# Side-chain swaps in an antibody Fv against a Bradyrhizobium ubiquitin-like domain-containing protein

Target sequence: MTENTGSDPVEAVEHLHRAEHDLELALEKGREAAREVGEAEDELKKAIHELAHAKQFPLKVIYNGLKKPFEVRPEETVKQLLNQAIGAFGSIPNPHMLSLYNKDGEELPDGETLKQAGVKPHDELLLRPSAVKGGA

Starting Fv: VH: EVQLVESGGGLVQPGGSLRLSCAASGFDIGDHYMHWVRQAPGKGLEWVGWIAAGDDDTDYADSVKGRFTISADTSKNTAYLQMNSLRAEDTAVYYCARLFGGDRYWGQGTLVTVSS VL: DIQMTQSPSSLSASVGDRVTITCRASQDINNKLAWYQQKPGKAPKLLIYSASSRQSGVPSRFSGSGSGTDFTLTISSLQPEDFATYYCQQNLDLRFTFGQGTKVEIK

Predicted starting complex, target first:
């Protein structure tokens, strides 16, 4: 009779039961982890959908006293709206030197999103030459 | 769920008038440009006009300017197309639409027939 | 107004064929172009927006390309359900204009 070996039948049965219990706990943790992954994937899909369909809003751009309406999303960049406005007005000299300005006369940085630049629904933006771009 | 439902189409004589309605659900029309687009039988799509329902601003295709008026009632979430001095060439299916990026929604259309 | 010229006005093709439809704008419209599919008695259905972005639920056999003035819709392997009329539409500004349409018919 060995006291330290797996040859003891009572100890072997107890080891089997502990192993079965540990396996069931591991499977339960695995099922819980899989459910958490599924929930995270659903939240990610929802967030991606909300970004792709972010609430659009109307605004106007003014060039030489003419107003044109546009529809935009908050995550678009100032540059994207600037390029669209230049195209829509057409025949603008030196279009690479233009910037968008808010009603307070502040130049909107091309690289910012419309949200970052503080652009709001129904804003009227000015399309006019930039001292920064003109000086370069 | 966004839905647009046009109504008010029918048969009308040349020189007559007709008012179309576009009932919107799933969004507030006051926050968007609403468009009217028409399609004559067997022909292509022709833009008619838009309204910014929140501020009463409108624009029209040259073919209808002066005869058609777009309006909106934001409390009913409904846009309207008032068509006056109708001509045979105005015969078409009329759609209302919201058209931006991947957020493009069309109604099923309402038929207007201008015939004596 | 910006004019959209679509070509061809009609074509006949067999299931499995690669189909190409072109659209030309009278001025640079950046990427502000959409493609629609329309079946008889139905409203137009959006396929492609921003020149090359495929709408959700549209099969991957549909693709759009181009920018500026020249745009292409490609159907890589035509299916029976693709027999319809296709339109391009510009939205550089809100005075939208459409191509005259391309009818795709079974050979």
């Amino acid at each position: 009779m060995t006291e330290n070996t797996g040859s003891d039948p009572v100890e072997a049965v107890e080891h089997l039961h502990r192993a079965e219990h540990d396996l069931e706990l591991a499977l339960e943790k695995g099922r819980e982890a899989a459910r958490e992954v599924g929930e995270a994937e659903d939240e990610l899909k929802k967030a991606i959908h909300e970004l792709a369909h972010a609430k659009q809003f109307p605004l106007k751009v003014i060039y030489n006293g003419l107003k044109k309406p546009f529809e935009v999303r908050p995550e678009e960049t100032v540059k994207q709206l600037l390029n669209q406005a230049i195209g829509a007005f057409g025949s603008i000299p030196n279009p690479h030197m233009l910037s968008l300005y808010n009603k307070d006369g502040e130049e909107l940085p091309d690289g910012e999103t419309l949200k970052q630049a503080g652009v709001k629904p129904h804003d009227e933006l000015l399309l006019r030459p930039s001292a920064v771009k003109g000086g370069a | 769920e966004v839905q647009l439902v046009e109504s008010g189409g029918g048969l009308v004589q040349p020189g007559g008038s007709l008012r179309l309605s576009c009932a919107a659900s799933g969004f507030d029309i006051g926050d968007h440009y609403m468009h009217w687009v028409r399609q004559a039988p067997g022909k292509g799509l022709e833009w008619v006009g838009w309204i910014a329902a929140g501020d009463d601003d409108t624009d029209y295709a040259d073919s209808v300017k002066g005869r058609f008026t777009i309006s909106a009632d934001t409390s009913k979430n409904t846009a309207y197309l008032q068509m006056n001095s109708l001509r045979a060439e105005d015969t078409a299916v009329y759609y209302c639409a919201r058209l931006f990026g991947g957020d493009r929604y069309w109604g099923q259309g309402t038929l207007v027939t201008v015939s004596s | 107004d910006i004019q959209m010229t679509q070509s061809p006005s009609s074509l006949s093709a067999s299931v499995g064929d690669r189909v190409t439809i072109t659209c030309r704008a009278s001025q640079d419209i950046n990427n502000k172009l959409a493609w629609y599919q329309q079946k008889p008695g139905k409203a137009p259905k959006l396929l492609i927006y921003s020149a090359s972005s495929r709408q959700s639920g549209v099969p991957s056999r549909f693709s759009g390309s181009g920018s500026g003035t020249d745009f292409t819709l490609t159907i890589s392997s035509l299916q029976p359900e693709d027999f319809a009329t296709y339109y391009c539409q510009q939205n550089l500004d809100l005075r939208f204009t459409f191509g005259q349409g391309t009818k795709v018919e079974i050979k």

The site covered target strands around P58, K60 and K68 to V72, loop residues including K55, Q56, R73 and H122, and a helix carrying Q84, G87 and A88. The heavy chain lay mainly over the strands and loops, and the light chain reached the helix.

All structures and binding changes were computed, and none was checked by experiment. Numbering is sequential along each chain rather than by an antibody scheme, and residues with no heavy-chain or light-chain label are the target's.

## The strands and neighbouring loops

Step 1 combined D to T at heavy-chain position 31 with D to S at heavy-chain position 55, for a predicted loss. Heavy-chain D31 had only brushed target K55 to P58, and heavy-chain D55 had grazed H122. The threonine stayed peripheral, the serine made no lasting contact, and heavy-chain Y33 lost its hydrogen bond to the F70 backbone. Removing negative charge near target lysines may have hurt. Both swaps were dropped.

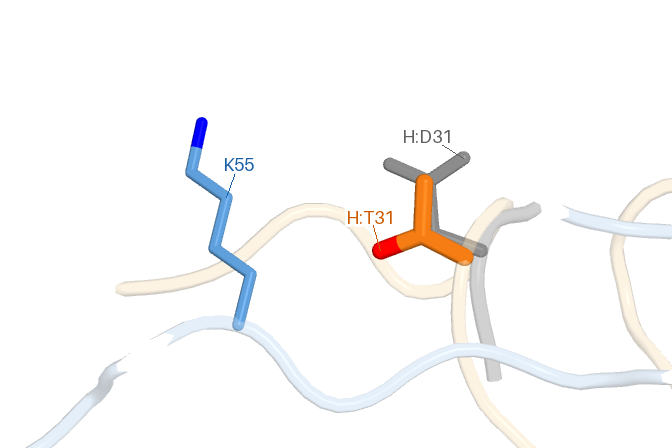
D to T at heavy-chain position 31 beside K55, with the old side chain gray, the new one orange and the target blue. These views use one predicted model apiece and draw its polar contacts as dashes; the description keeps to bonds found in a majority of the models.

Step 2, A to D at heavy-chain position 52 and L to M at light-chain position 94, outperformed the starting design in silico. Where the CDR-H2 alanine had made no stable contact, aspartate formed a salt bridge with target K60 and a hydrogen bond to H122. Heavy-chain D55 also paired with K60, while the methionine rested against P69 as leucine had. Charge pairing was a plausible cause, though neither swap was tested alone. This became the running best.

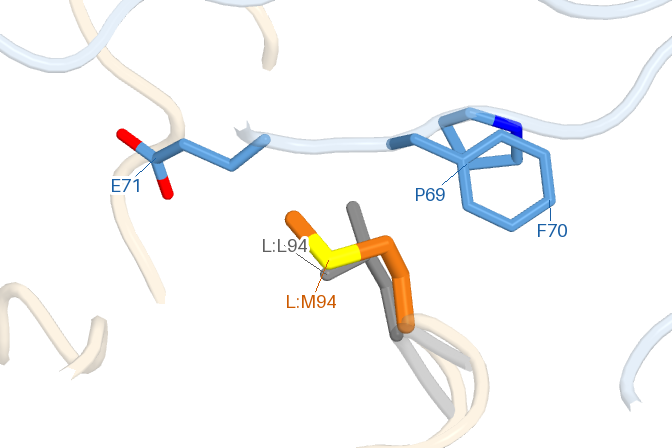
L to M at light-chain position 94, with target P69, F70 and E71.

In step 3, Y to F at heavy-chain position 33 came with K to T at light-chain position 32, and predicted affinity fell. Phenylalanine kept the ring's contacts with target P58, P69, F70 and E71, but lacked the hydroxyl to bond with the L59 and F70 backbone. The short threonine lost lysine's contact with Q84. Either loss could have mattered, and neither swap was kept.

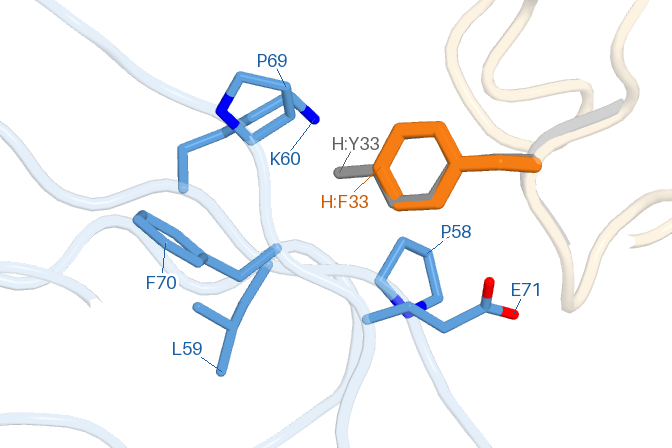
Y to F at heavy-chain position 33, among target P58 to K60 and P69 to E71.

## The helix and the adjoining strand

Step 4, D to Y at light-chain position 93, underperformed in silico and was set aside. The CDR-L3 aspartate had only skimmed target A88. Tyrosine hydrogen-bonded to K68 and lay against K68, P69, F70 and A88, and light-chain M94 gained a backbone bond with P69. However, light-chain L92 lost its packing against Q84 and G87, suggesting that the new contacts came at the expense of a more valuable fit on the helix.

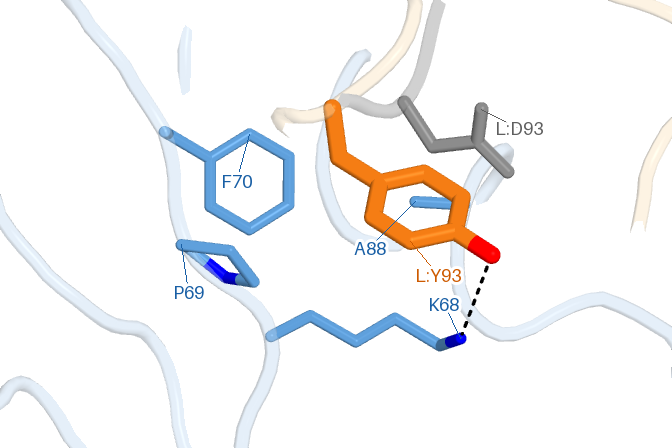
D to Y at light-chain position 93, with target K68, P69, F70 and A88.

Step 5 paired D to Q at heavy-chain position 57 with D to M at light-chain position 93, and the predicted loss was large. The heavy-chain aspartate had leaned against target K60, and the light-chain one had sat loosely by A88. The variant could not be placed reliably on the target, so no new contacts were available to explain the result. Both aspartates stayed.

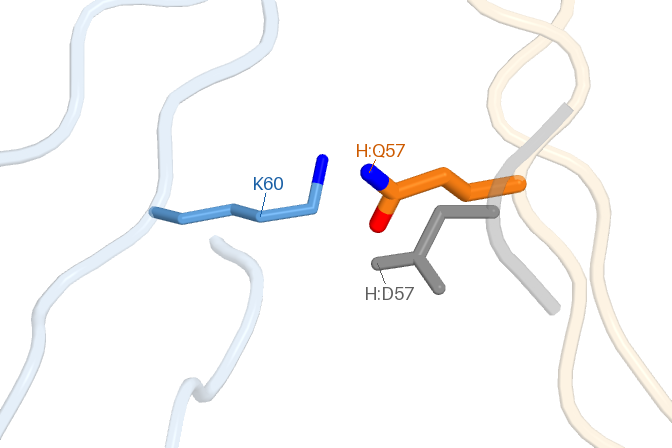
D to Q at heavy-chain position 57, with target K60.

Step 6, L to V at light-chain position 92, was predicted to be damaging. Valine preserved the backbone hydrogen bond to target Q84 and the contacts with G87 and A88, but no longer nestled against Q84, probably because it is a carbon shorter. A new salt bridge between light-chain D93 and K68 did not make up the difference, and leucine was retained.

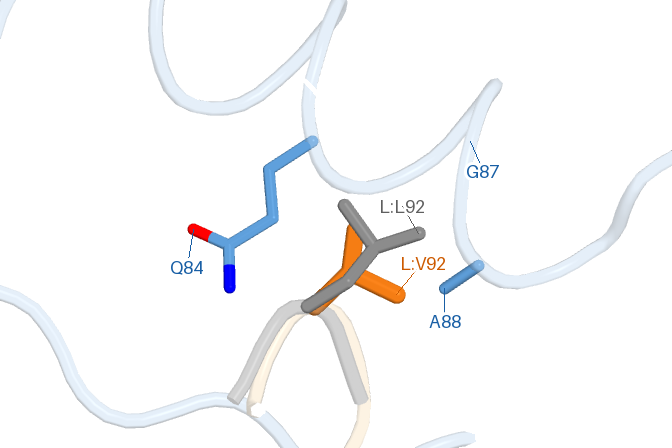
L to V at light-chain position 92, with target Q84, G87 and A88.

With step 7, K to Y at light-chain position 32, predicted affinity rose. This CDR-L1 position lay against target Q84 both before and after, so the contacts alone did not explain the gain. A flat ring may have covered the glutamine better than a flexible, charged chain. The tyrosine joined the running best.

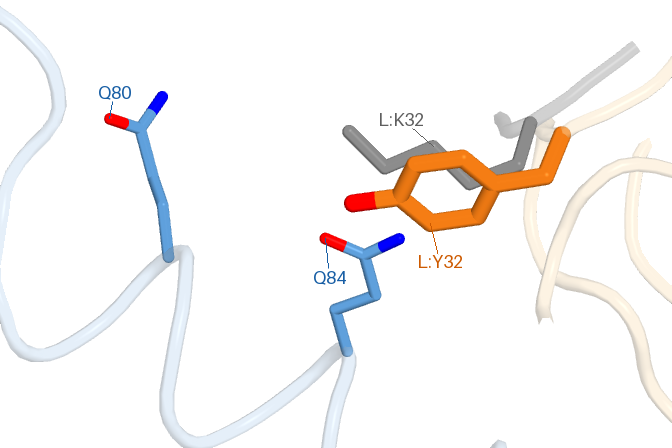
K to Y at light-chain position 32, with target Q80 and Q84.

## Around target P69, F70 and H122

Step 8 made two heavy-chain swaps, Y to W at position 33 and D to E at position 52, and underperformed badly in silico. Tryptophan still met target P58, P69 and E71, but gave up tyrosine's F70 contact and its bonds to the target backbone. Glutamate kept aspartate's interactions with P58, K60 and H122 and added packing against H122. Heavy-chain D57 lost its packing against K60, as did light-chain M94 against F70. The larger residues may have crowded the strands, and both were discarded.

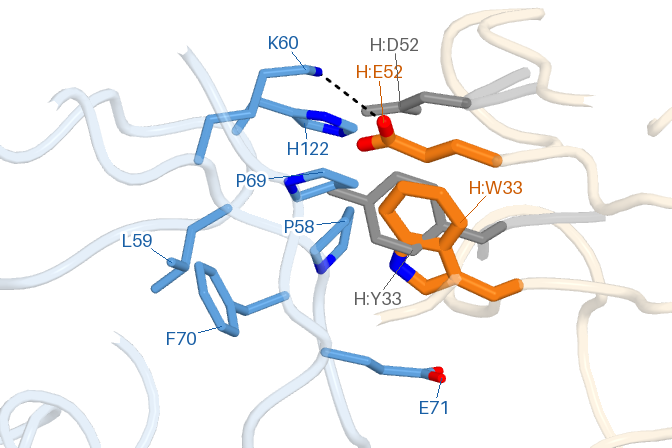
Y to W at heavy-chain position 33 and D to E at 52, with target P58 to K60, P69 to E71 and H122.

Step 9, G to T at heavy-chain position 30, left predicted affinity about level. Glycine had made only glancing contact with target H122, whereas threonine hydrogen-bonded to it through its backbone. Such a bond needs no particular side chain, and it brought no evident benefit here. The running best kept glycine.

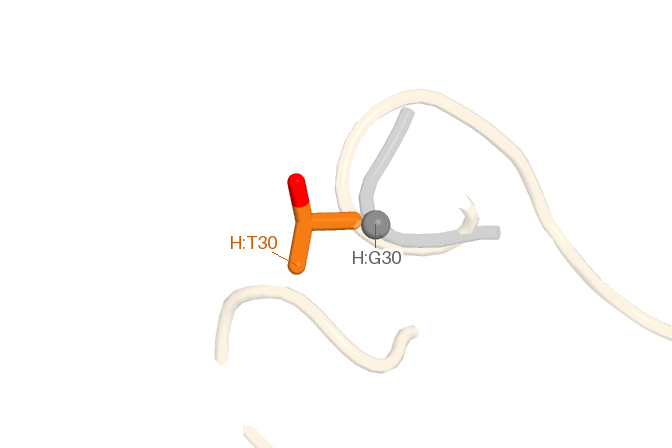
G to T at heavy-chain position 30, with no target residue close enough to draw.

Step 10, L to Y at light-chain position 92, produced a large predicted loss. Leucine had sat against target Q84, G87 and A88. Tyrosine instead met K68, A88 and F89, with hydrogen bonds to each, and the whole pose shifted. Heavy-chain Y33 lost its hold on F70, and heavy-chain W50 came off P69. The ring was probably too bulky for leucine's place on the helix, and the swap was rejected.

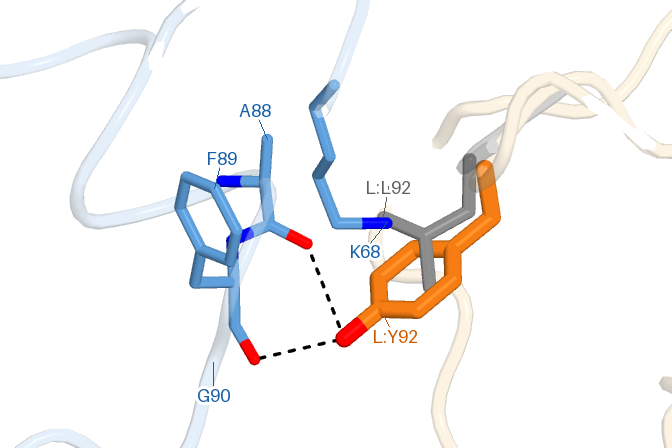
L to Y at light-chain position 92, with the old binder laid onto the new pose beside target K68, A88, F89 and G90.

Step 11 combined Y to L at heavy-chain position 33 with G to M at heavy-chain position 54, and was predicted to be advantageous. Leucine kept tyrosine's contacts with target P69 and E71, lost those with P58, L59 and F70, and bonded to E71 through its own backbone. Methionine settled against H122, which glycine had hardly reached. Heavy-chain H32 gained a hydrogen bond to Q56, although heavy-chain D52 let go of P58 and H122, and heavy-chain D57 lost packing against K60.

The new hydrogen bonds and the cover over H122 may have outweighed those losses, but the two swaps' contributions could not be separated. Both entered the running best.

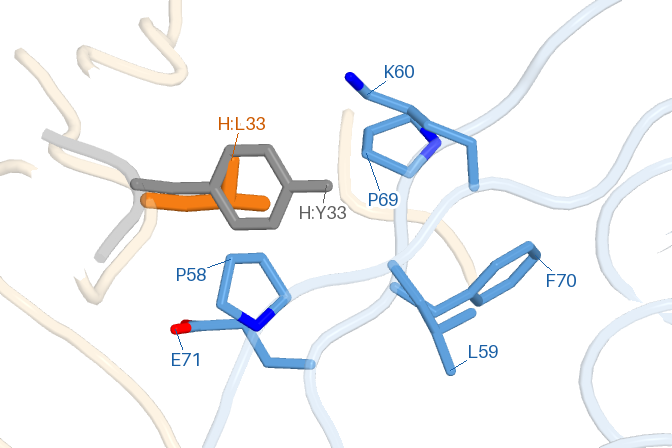
Y to L at heavy-chain position 33, among target P58 to K60 and P69 to E71.

## The target's lysines and the rim of the site

In step 12, D to F at heavy-chain position 52 and F to I at heavy-chain position 100 sent predicted affinity sharply down. The new phenylalanine touched target P58, K60 and H122 but could not reproduce aspartate's salt bridge to K60. In CDR-H3, the old ring had spanned Q56, E71, V72 and R73, while isoleucine reached only E71. Heavy-chain H32 traded Q56 for E71, and light-chain D93 lost the K68 salt bridge it had by then formed. Lost charge pairing and lost aromatic surface were both plausible causes. Neither swap was kept.

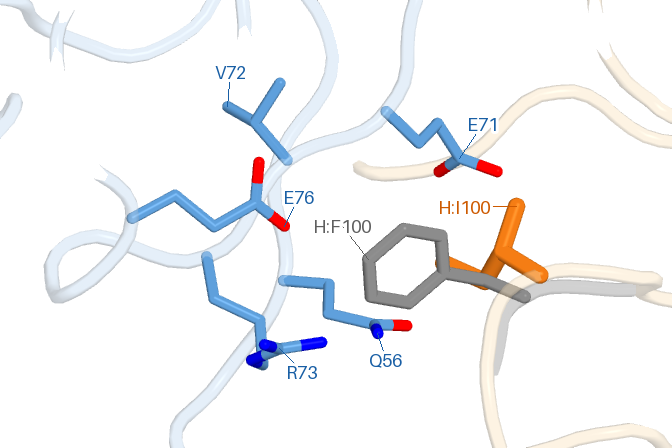
F to I at heavy-chain position 100, with target Q56, E71, V72, R73 and E76.

Step 13, Q to T at light-chain position 27, was predicted to be tolerated, with no clear change. Glutamine had hydrogen-bonded to the backbone of target G87, and threonine made no persistent contact. That bond was apparently worth little, as is common where water competes for polar groups. The running best kept glutamine.

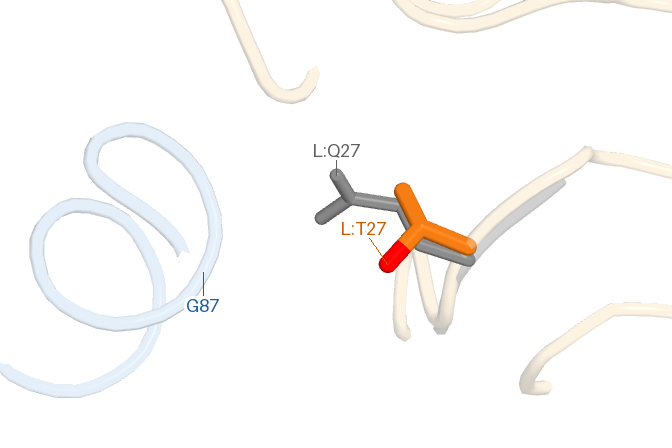
Q to T at light-chain position 27, with target G87.

Step 14 joined D to F at heavy-chain position 52 with D to G at light-chain position 93, and was predicted to be severely damaging. The aspartates' salt bridges to target K60 and K68 vanished, leaving phenylalanine against P58 and H122 and glycine faintly touching the helix. Heavy-chain G30 also lost a backbone bond to H122, heavy-chain L33 its P69 contact, and light-chain Q27 its bond to G87. Unpairing the lysines probably contributed, and both swaps were dropped.

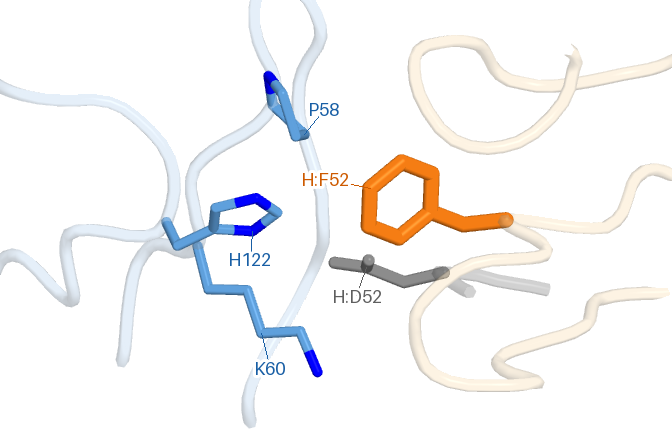
D to F at heavy-chain position 52, with target P58, K60 and H122.

Step 15, G to Q at heavy-chain position 30, roughly matched the running best in silico and was not adopted. Both residues made the same backbone hydrogen bond to target H122, although heavy-chain D31 lost its packing against K55. As with threonine, the side chain here seemed to matter little.

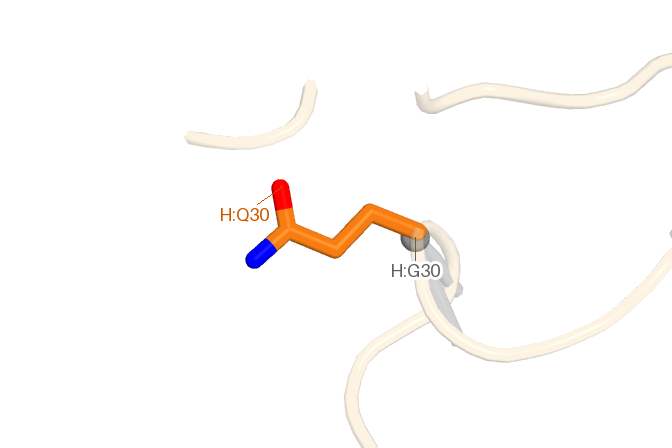
G to Q at heavy-chain position 30, with no target residue near enough to show.

Step 16, L to I at heavy-chain position 33 with D to N at light-chain position 93, gave a predicted loss. Isoleucine kept leucine's interactions and added target P58, while light-chain M94 gained contact with E71. Asparagine, similar to aspartate in shape but neutral, lost the K68 salt bridge and only grazed A88. Heavy-chain D31 also lost its salt bridge and packing with K55. The added contacts apparently did not repay the lost charge pairs, and the running best stood.

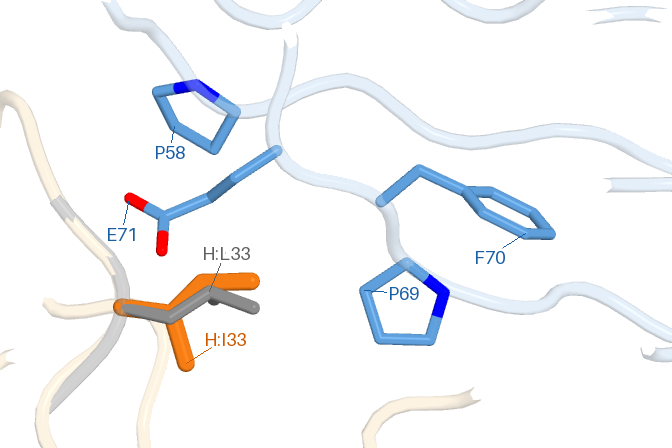
L to I at heavy-chain position 33, with target P58, P69, F70 and E71.

In step 17, D to S at heavy-chain position 31 and L to Y at heavy-chain position 33 underperformed in silico. Tyrosine recovered its earlier strand contacts, heavy-chain D52 regained its bond to target H122, and heavy-chain D57 again leaned on K60. However, serine lost aspartate's salt bridge to K55, light-chain D93 lost its bridge to K68, and the hydrogen bond from heavy-chain H32 moved from Q56 to E71. Weaker charge pairing again offered a possible explanation. Neither swap was carried forward.

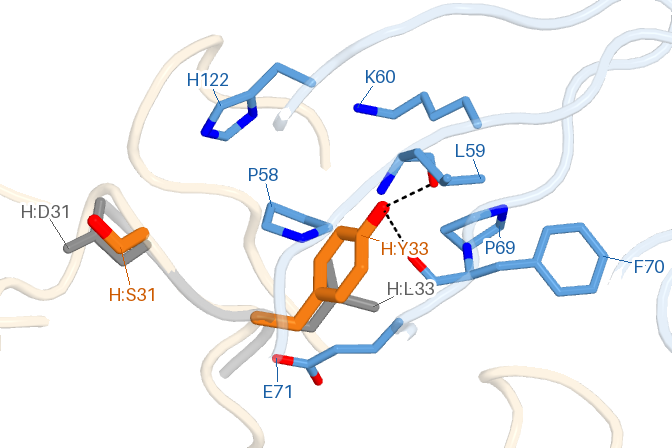
L to Y at heavy-chain position 33 and D to S at 31, with target P58 to K60, P69 to E71 and H122.

## The whole interface

The overall best was the design from step 11: VH: EVQLVESGGGLVQPGGSLRLSCAASGFDIGDHLMHWVRQAPGKGLEWVGWIDAMDDDTDYADSVKGRFTISADTSKNTAYLQMNSLRAEDTAVYYCARLFGGDRYWGQGTLVTVSS VL: DIQMTQSPSSLSASVGDRVTITCRASQDINNYLAWYQQKPGKAPKLLIYSASSRQSGVPSRFSGSGSGTDFTLTISSLQPEDFATYYCQQNLDMRFTFGQGTKVEIK

It differed from the start by heavy-chain L33, D52 and M54 and light-chain Y32 and M94. It far outperformed the starting Fv in silico, and its interface was modelled with confidence.

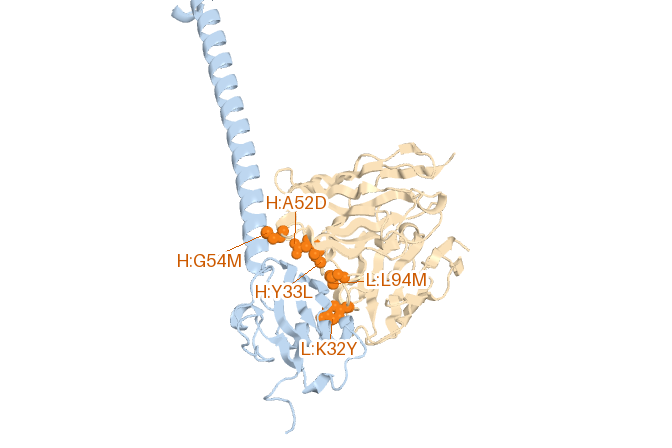
The final complex, with the target pale blue, the binder pale orange and side chains that differ from the start as orange spheres.

The predictions favored acidic side chains opposite the target's basic ones: heavy-chain D31 at K55, heavy-chain D52, D55 and D57 around K60, and light-chain D93 at K68. Every step that replaced one of these aspartates gave a predicted loss, though usually alongside another swap. Heavy-chain D103 paired with R73 but was never varied.

On the helix, the predictions favored a mid-sized aliphatic leucine at light-chain position 92 and an aromatic tyrosine at light-chain position 32, each supported by single swaps. Elsewhere, paired swaps pointed to heavy-chain L33 and light-chain M94 beside P69, heavy-chain M54 over H122, and the ring of heavy-chain F100 across Q56 and E71 to R73. Heavy-chain position 30 and light-chain position 27 tolerated the alternatives tried.

The predictions argued against removing negative charge near the target's lysines, shrinking or enlarging light-chain L92, and adding bulk at heavy-chain positions 33 and 52 together. They favored preserving the charge pairs and the fit on the helix over adding contacts that disturbed either.